# Shaping a nanobody against ribonuclease P protein component 4

A tryptophan sits at one end of a helical patch on ribonuclease P protein component 4, offering its broad ring alongside oily and charged side chains. This protein is our target, and the binder is a 123-residue nanobody. All structures here are computed, and every effect on binding is an estimate that no experiment has tested.

Target sequence: MRSRDKPDWQKKIAQERIDILFDLAKKELRKHPERSKRYVQLARKIGLRYNIRFSKEEKRKFCKSCNTLLVPGYTSEVRLDKKTHAMSIKCLECNTIYRYPYK

Starting nanobody: EVQLLESGGGEVQPGGSLRLSCAASGFTFSSNLMSWYRQAPGKQREWVSTISIVGSTYYAESVKGRFTISRDNAKNTLYLQMSSLRAEDTAVYYCATPPGPASRLREEDMAYWGQGTLVTVKP

Modelled complex:
Amino acid sequence: MRSRDKPDWQKKIAQERIDILFDLAKKELRKHPERSKRYVQLARKIGLRYNIRFSKEEKRKFCKSCNTLLVPGYTSEVRLDKKTHAMSIKCLECNTIYRYPYK
Amino acid sequence: EVQLLESGGGEVQPGGSLRLSCAASGFTFSSNLMSWYRQAPGKQREWVSTISIVGSTYYAESVKGRFTISRDNAKNTLYLQMSSLRAEDTAVYYCATPPGPASRLREEDMAYWGQGTLVTVKP
Repeated sequence: MRSRDKPDWQKKIAQERIDILFDLAKKELRKHPERSKRYVQLARKIGLRYNIRFSKEEKRKFCKSCNTLLVPGYTSEVRLDKKTHAMSIKCLECNTIYRYPYK
Repeated sequence: EVQLLESGGGEVQPGGSLRLSCAASGFTFSSNLMSWYRQAPGKQREWVSTISIVGSTYYAESVKGRFTISRDNAKNTLYLQMSSLRAEDTAVYYCATPPGPASRLREEDMAYWGQGTLVTVKP
């Protein structure tokens, strides 16, 4: 079903909730990493409930496997592979690797 | 326990104004969206307005431009300023809120309702 079957005000509020939850995940990441994961998990649940698709940039902000907010140099490691022309992002909490096209 | 208590209803002439209040307790008011609904005699309850936790406001088409929803998080109070009232605005008005910040937003997912306050707009 497309967006016309959902009240616009509900989708807008759902997006506000998602934005707040990602901000909380970022703020709590260092002191309370388990809270940070819960906030990411809740944001994803809300997105599914209201059919809000994350952009490619937004999807790269969290680990799909363990809900860890991905911060290069802290919770993730980013490498460029010139052989395959791919960027890899490794979640340092669960060791899952995500690969994306480089240019 | 969650409690919502509406007040400010009454009789008013067409074109008049009323301000409804909803006093809230038993939950973190600032972390929950708040909505107004109304039910006219013999009709289904209908959504009127919602204010989000960041202050964004949304209105049913039938009340846009005439009603203003607001909240005061320091007083745990929701408001509905009604102006240019018409006979079709006659209804019992309810405030409502979902169980928590991640809850579904449909009317059937509202967990807490006030007792209602009657607004009568004379013919």

Residues are numbered sequentially along each chain, without an antibody numbering scheme. The tryptophan is the target's W9, and the binder initially surrounds it with W47, T50, Y58 and L105. The binder's CDR2 loop meets target E16, while CDR3 reaches target R17 and R49. Each design mutates the baseline, meaning the best nanobody so far.

## CDR2 and the target's glutamate

The S52→N design is predicted to bind less tightly than the starting baseline. The serine rests against the target's I13 and hydrogen-bonds to its E16. With asparagine, the nanobody cannot be placed reliably, so we can only infer that the larger side chain fits poorly.

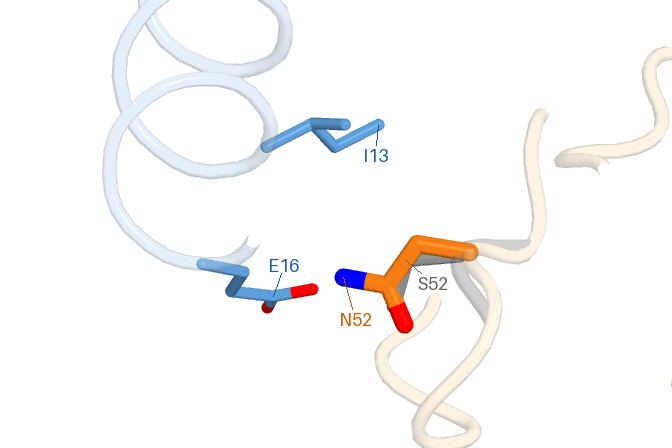
S52→N laid onto the earlier pose near target I13 and E16, with the old side chain gray, the new one orange and target residues blue. Each close-up shows one of several predicted models, with close polar atoms joined by dashes; the discussion ignores those that don't recur across predictions.

Given S56→I and P98→S, predicted binding drops. The binder's S56 hydrogen-bonds to the target's E16, which an isoleucine side chain cannot do, while P98 in CDR3 has no consistent partner. The new pose is uncertain, and either mutation could be responsible.

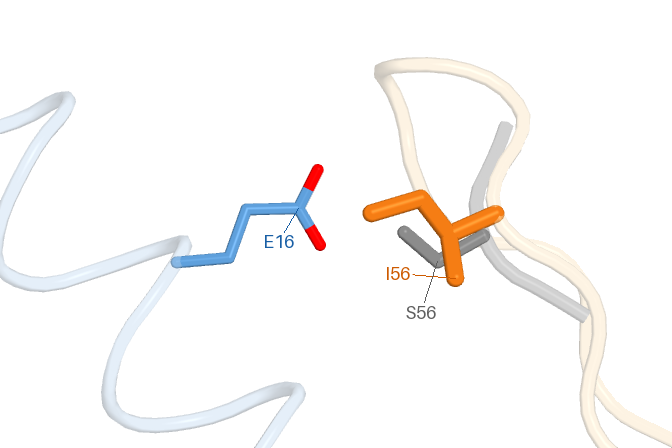
S56→I beside the target's E16.

Checked in silico, V54→R with R106→D looks like an upgrade. Valine simply lies against the target's E16. The longer arginine keeps that contact, adds a backbone hydrogen bond, runs along the target's I20 and forms a salt bridge with its D23. At position 106 in CDR3, a glancing contact with target Q10 becomes a hydrogen bond, and the aspartate pairs with target K6.

The binder's I53 gains a backbone hydrogen bond to target E16, while its S56 and Y58 lose their bonds to that glutamate. Better charge matching at either mutated site could explain the gain. Both mutations enter the baseline.

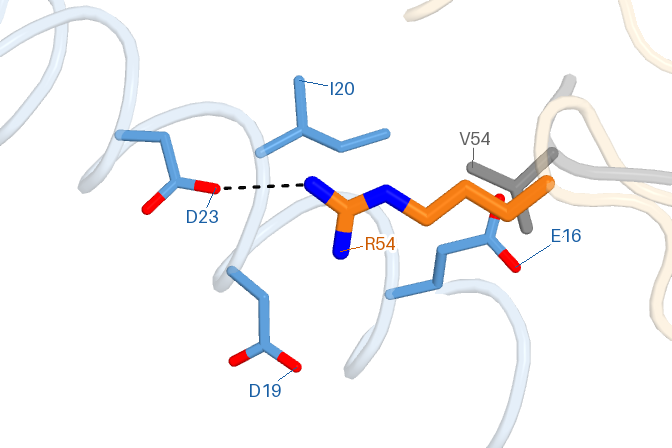
V54→R with the target's E16, D19, I20 and D23.

## Around the target's arginines

Let's talk about P101→I in CDR3. It helps predicted binding greatly. Proline offers only a backbone hydrogen bond to the target's R17. Isoleucine keeps it and settles against the target's R17, I20 and L21, probably burying an oily patch while leaving the loop seated. The binder's G100 also gains a backbone hydrogen bond to target R17, and its I53 gains contact with target I20. This design becomes the baseline.

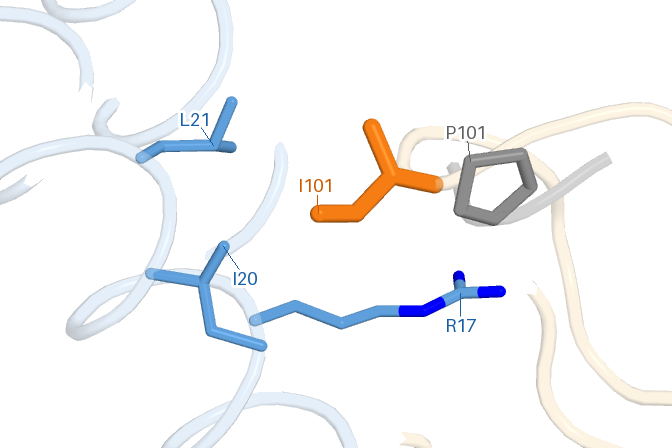
P101→I with the target's R17, I20 and L21.

The design carrying L33→I and S103→I is expected to bind less tightly than the baseline. Position 33, in CDR1, still meets the target's I13, but position 103 trades a backbone hydrogen bond to target R17 for contact with target I46. The binder's I101 loses its packing against target R17 and I20, and its L105 also slips off that arginine. The new contact may compromise the loop's overall fit.

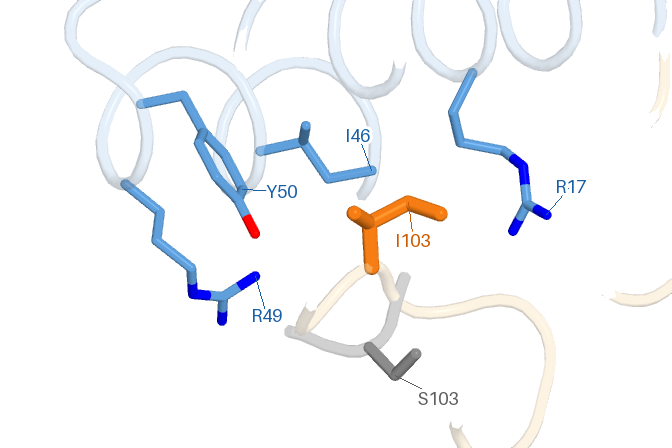
S103→I among the target's R17, I46, R49 and Y50.

With L33→D and I53→Y, modelled binding falls sharply. The aspartate swaps contact with the target's I13 for a salt bridge to its R17. The tyrosine stays against target I20 but loses the backbone hydrogen bond to target E16. Although the binder's S56 regains its bond to that glutamate, its R54 and G100 lose backbone bonds and its I101 loses packing against target R17. The salt bridge apparently cannot pay for so much disruption.

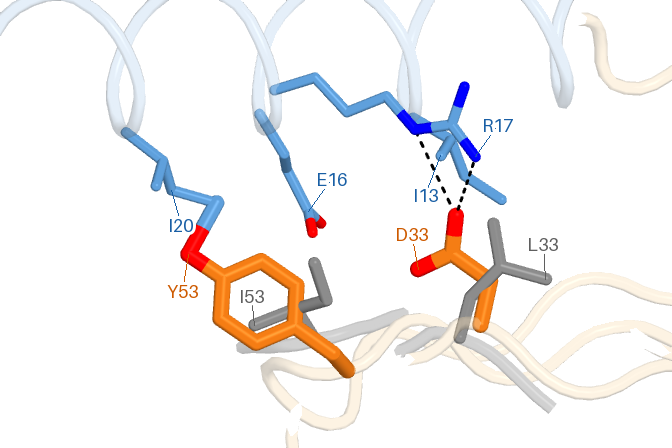
I53→Y and L33→D with the target's I13, E16, R17 and I20.

On the computer, R104→N looks like a wash. The binder's arginine lies against the target's R49, bringing positive charges together. Asparagine hydrogen-bonds to that residue instead, and the binder's L105 gains packing against target Y50. Relief from repulsion may be offset by the lost arginine contact. The baseline keeps R104.

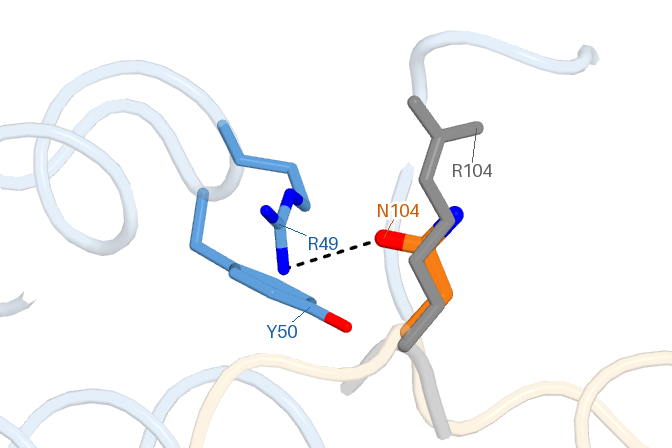
R104→N beside the target's R49 and Y50.

## Where CDR2 and CDR3 flank the helix

Consider S52→T together with I53→F. The pair badly hurts predicted binding. In the baseline, the serine hydrogen-bonds to target E16, while the isoleucine makes a backbone bond to it and touches target I20. Extra bulk may crowd this turn, but there is no dependable pose to confirm it.

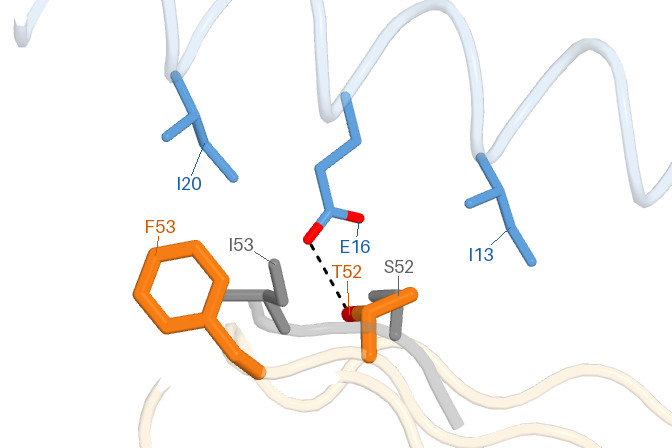
S52→T and I53→F with the target's I13, E16 and I20.

The design with R54→N and L105→A is computed to bind far less tightly. Asparagine cannot replace the arginine's salt bridge to target D23. Alanine lacks most of the leucine side chain that nestles among the target's Q10, I13 and R17. Either loss could matter, and the model leaves the new contacts unresolved.

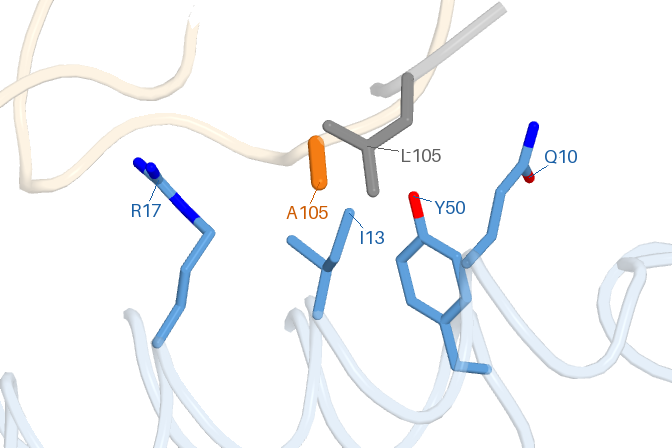
L105→A among the target's Q10, I13, R17 and Y50.

Given S52→Y and G100→Q, expected binding drops steeply. The serine hydrogen-bonds to target E16, and the glycine makes a backbone bond to target R17. No trustworthy arrangement emerges for the variant, perhaps because one or both positions have little spare room.

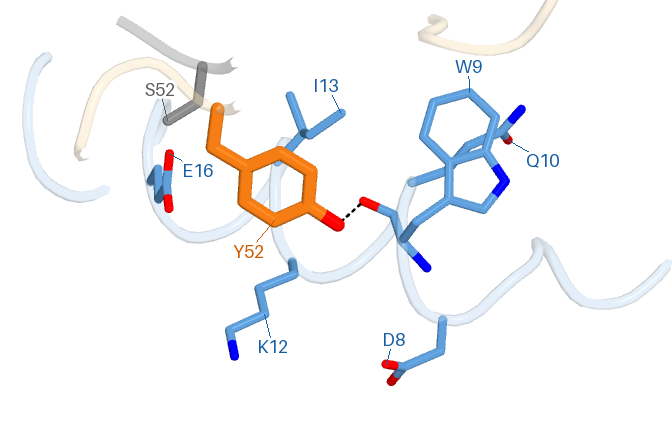
S52→Y near the target's W9, K12, I13 and E16.

Checked in silico, P98→D with G100→D looks like a downgrade. Aspartates near the target's R17 might seem attractive, yet neither forms a salt bridge. Position 98 goes from grazing that arginine to having no stable contact, and position 100 exchanges its backbone hydrogen bond for a faint touch. The binder's L105 gains packing against target Y50, but its L33 leaves target I13.

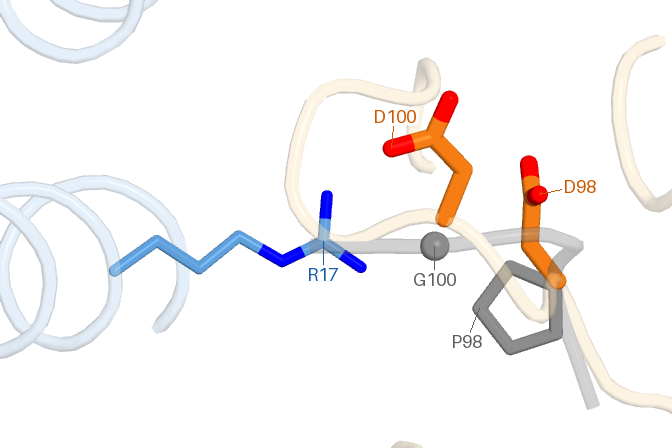
G100→D and P98→D near the target's R17.

Now take S52→R with R54→H. Together they hurt modelled binding severely. The target's E16 is acidic, but a long arginine may not fit where serine bonds to it. Histidine, shorter than arginine and mostly neutral, is also a poor substitute in the salt bridge to target D23. Both explanations are inferences, since the variant's placement is uncertain.

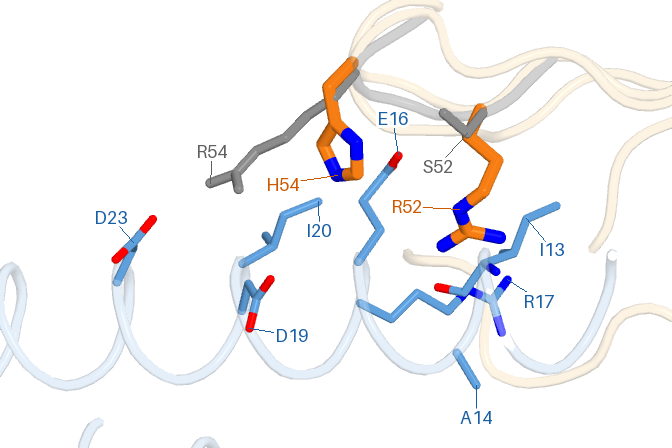
S52→R and R54→H laid onto the earlier pose, near the target's I13, E16, I20 and D23.

## CDR3 and its neighbors

The design with S103→D and R104→E is predicted to bind less tightly than the baseline. Position 103 keeps its backbone hydrogen bond to target R17. The glutamate stays against target R49 and replaces repulsion with salt bridges to that residue and target K6, while the binder's L105 gains packing against target Y50. These contacts look favorable and do not explain the result.

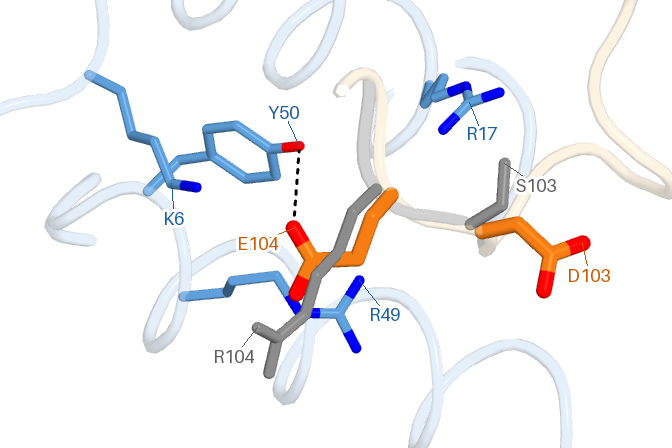
R104→E and S103→D with the target's K6, R17, R49 and Y50.

With P99→A and D106→N, computed binding rises. Position 99 has no lasting target contact before or after. Position 106 hydrogen-bonds to target Q10 either way, and the aspartate's earlier salt bridge is already absent from the baseline model. The contacts offer no clear cause, though removing a proline or a charge might help the loop settle. Both mutations are carried forward.

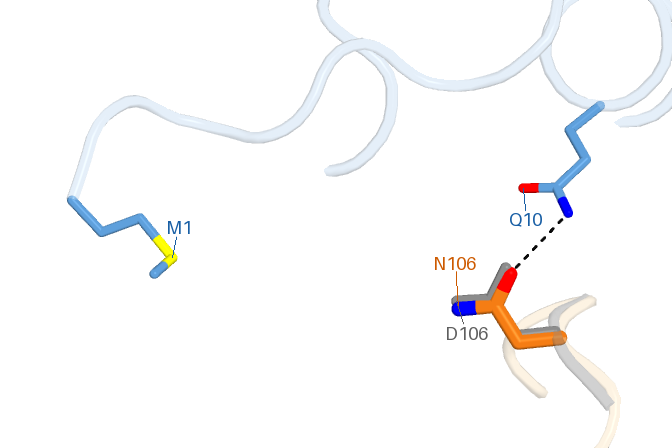
D106→N with the target's M1 and Q10.

In the model, I101→Y looks like a major downgrade. Tyrosine touches the target's I20 and L21 and extends to its L24, but gives up isoleucine's packing and backbone hydrogen bond with target R17. The binder's A102 and S103 also lose their backbone bonds, to target R49 and R17 respectively. The ring seems to reach more oily surface by unseating the loop.

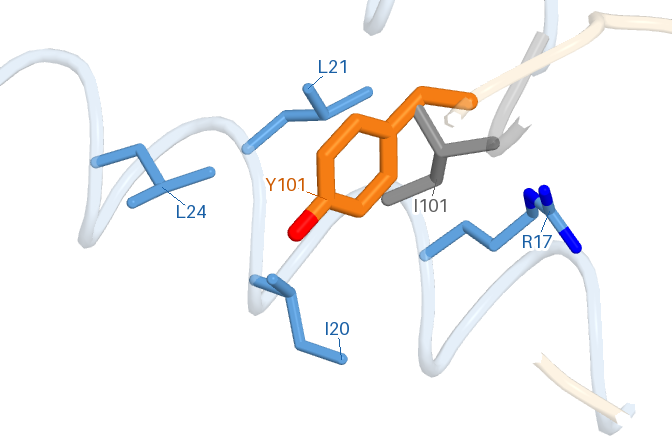
I101→Y with the target's R17, I20, L21 and L24.

Let's turn to S52→K with L105→F. The pair greatly weakens predicted binding. It enlarges both the serine that bonds to target E16 and the leucine that sits among the target's Q10, I13, R17 and Y50. Crowding at either site is plausible, but the modelled complex is too uncertain to show it.

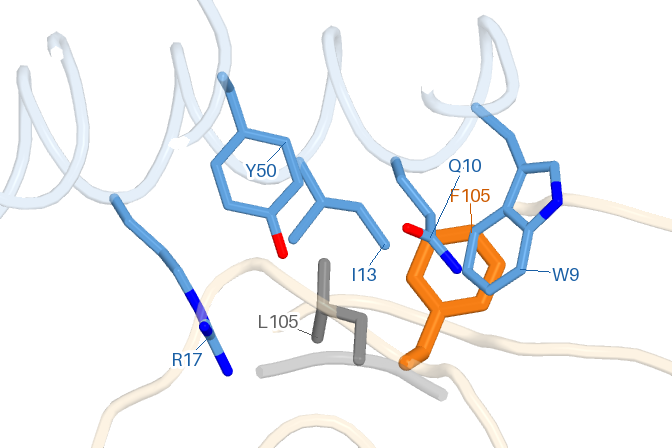
L105→F laid onto the earlier pose, with the target's W9, Q10, I13, R17 and Y50.

The A102→G design is expected to bind about as tightly as the baseline. The backbone hydrogen bond to target R49 survives, suggesting that the methyl group adds little. The baseline keeps its alanine.

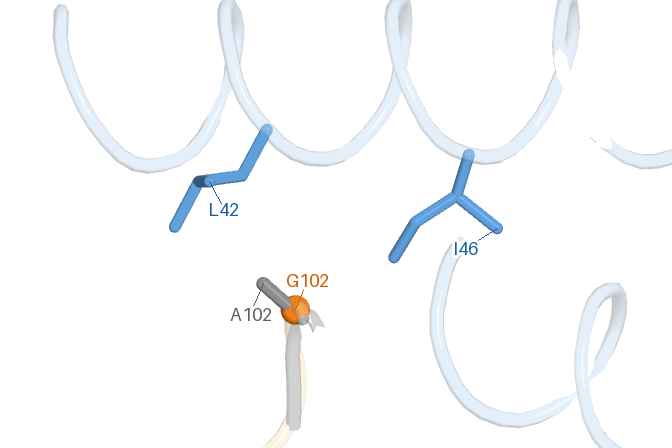
A102→G near the target's L42 and I46.

Given L105→F and N106→S, predicted binding falls sharply. Serine preserves the hydrogen bond to target Q10. Phenylalanine retains leucine's contacts with target I13, R17 and Y50, trades target Q10 for A14, and makes a backbone bond to the tyrosine. The binder's A102 and S103 gain contacts, but its I101 loses packing against target R17 and I20 and its backbone bond to that arginine. The loop may be shifting at the expense of this anchor.

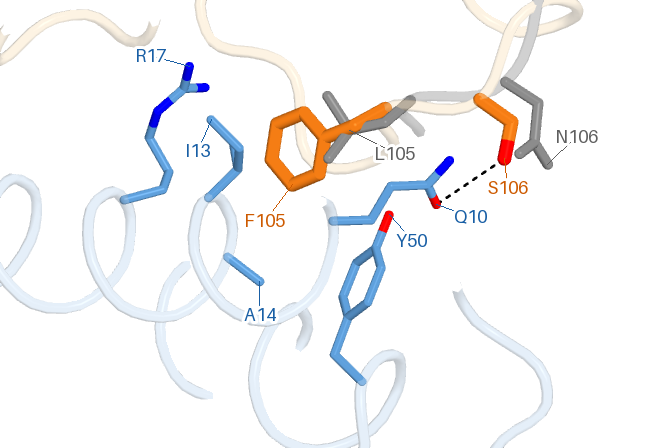
L105→F and N106→S with the target's Q10, I13, A14, R17 and Y50.

## The whole interface

The best design carries V54→R, P99→A, P101→I and R106→N relative to the start. It is predicted to bind far better, with moderate confidence in the modelled interface.

Final nanobody: EVQLLESGGGEVQPGGSLRLSCAASGFTFSSNLMSWYRQAPGKQREWVSTISIRGSTYYAESVKGRFTISRDNAKNTLYLQMSSLRAEDTAVYYCATPAGIASRLNEEDMAYWGQGTLVTVKP

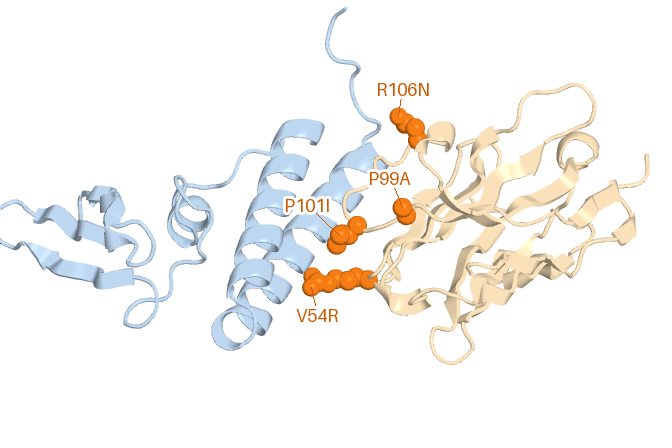
The final complex, with the target pale blue, the binder pale orange and side chains that differ from the start as orange spheres.

The predictions most clearly favor isoleucine at binder position 101, covering target R17, I20 and L21. In CDR2 they favor a small serine at 52 beside target E16 and, on evidence from paired mutations, isoleucine at 53 and an arginine at 54 that reaches target D23. Paired mutations also point to leucines at binder positions 33 and 105, glycine at 100, serine at 103 and a side chain at 106 that hydrogen-bonds to target Q10. The binder's W47, T50 and Y58 hold target W9, though no design varies them.

The predictions disfavor enlarging binder position 52 or putting tyrosine at 101. Paired mutations also argue against aromatic rings at 53 or 105, and against adding acids merely because a target arginine is nearby. Overall, the predictions favor side chains that fill the available space while leaving CDR3 seated on the target's R17.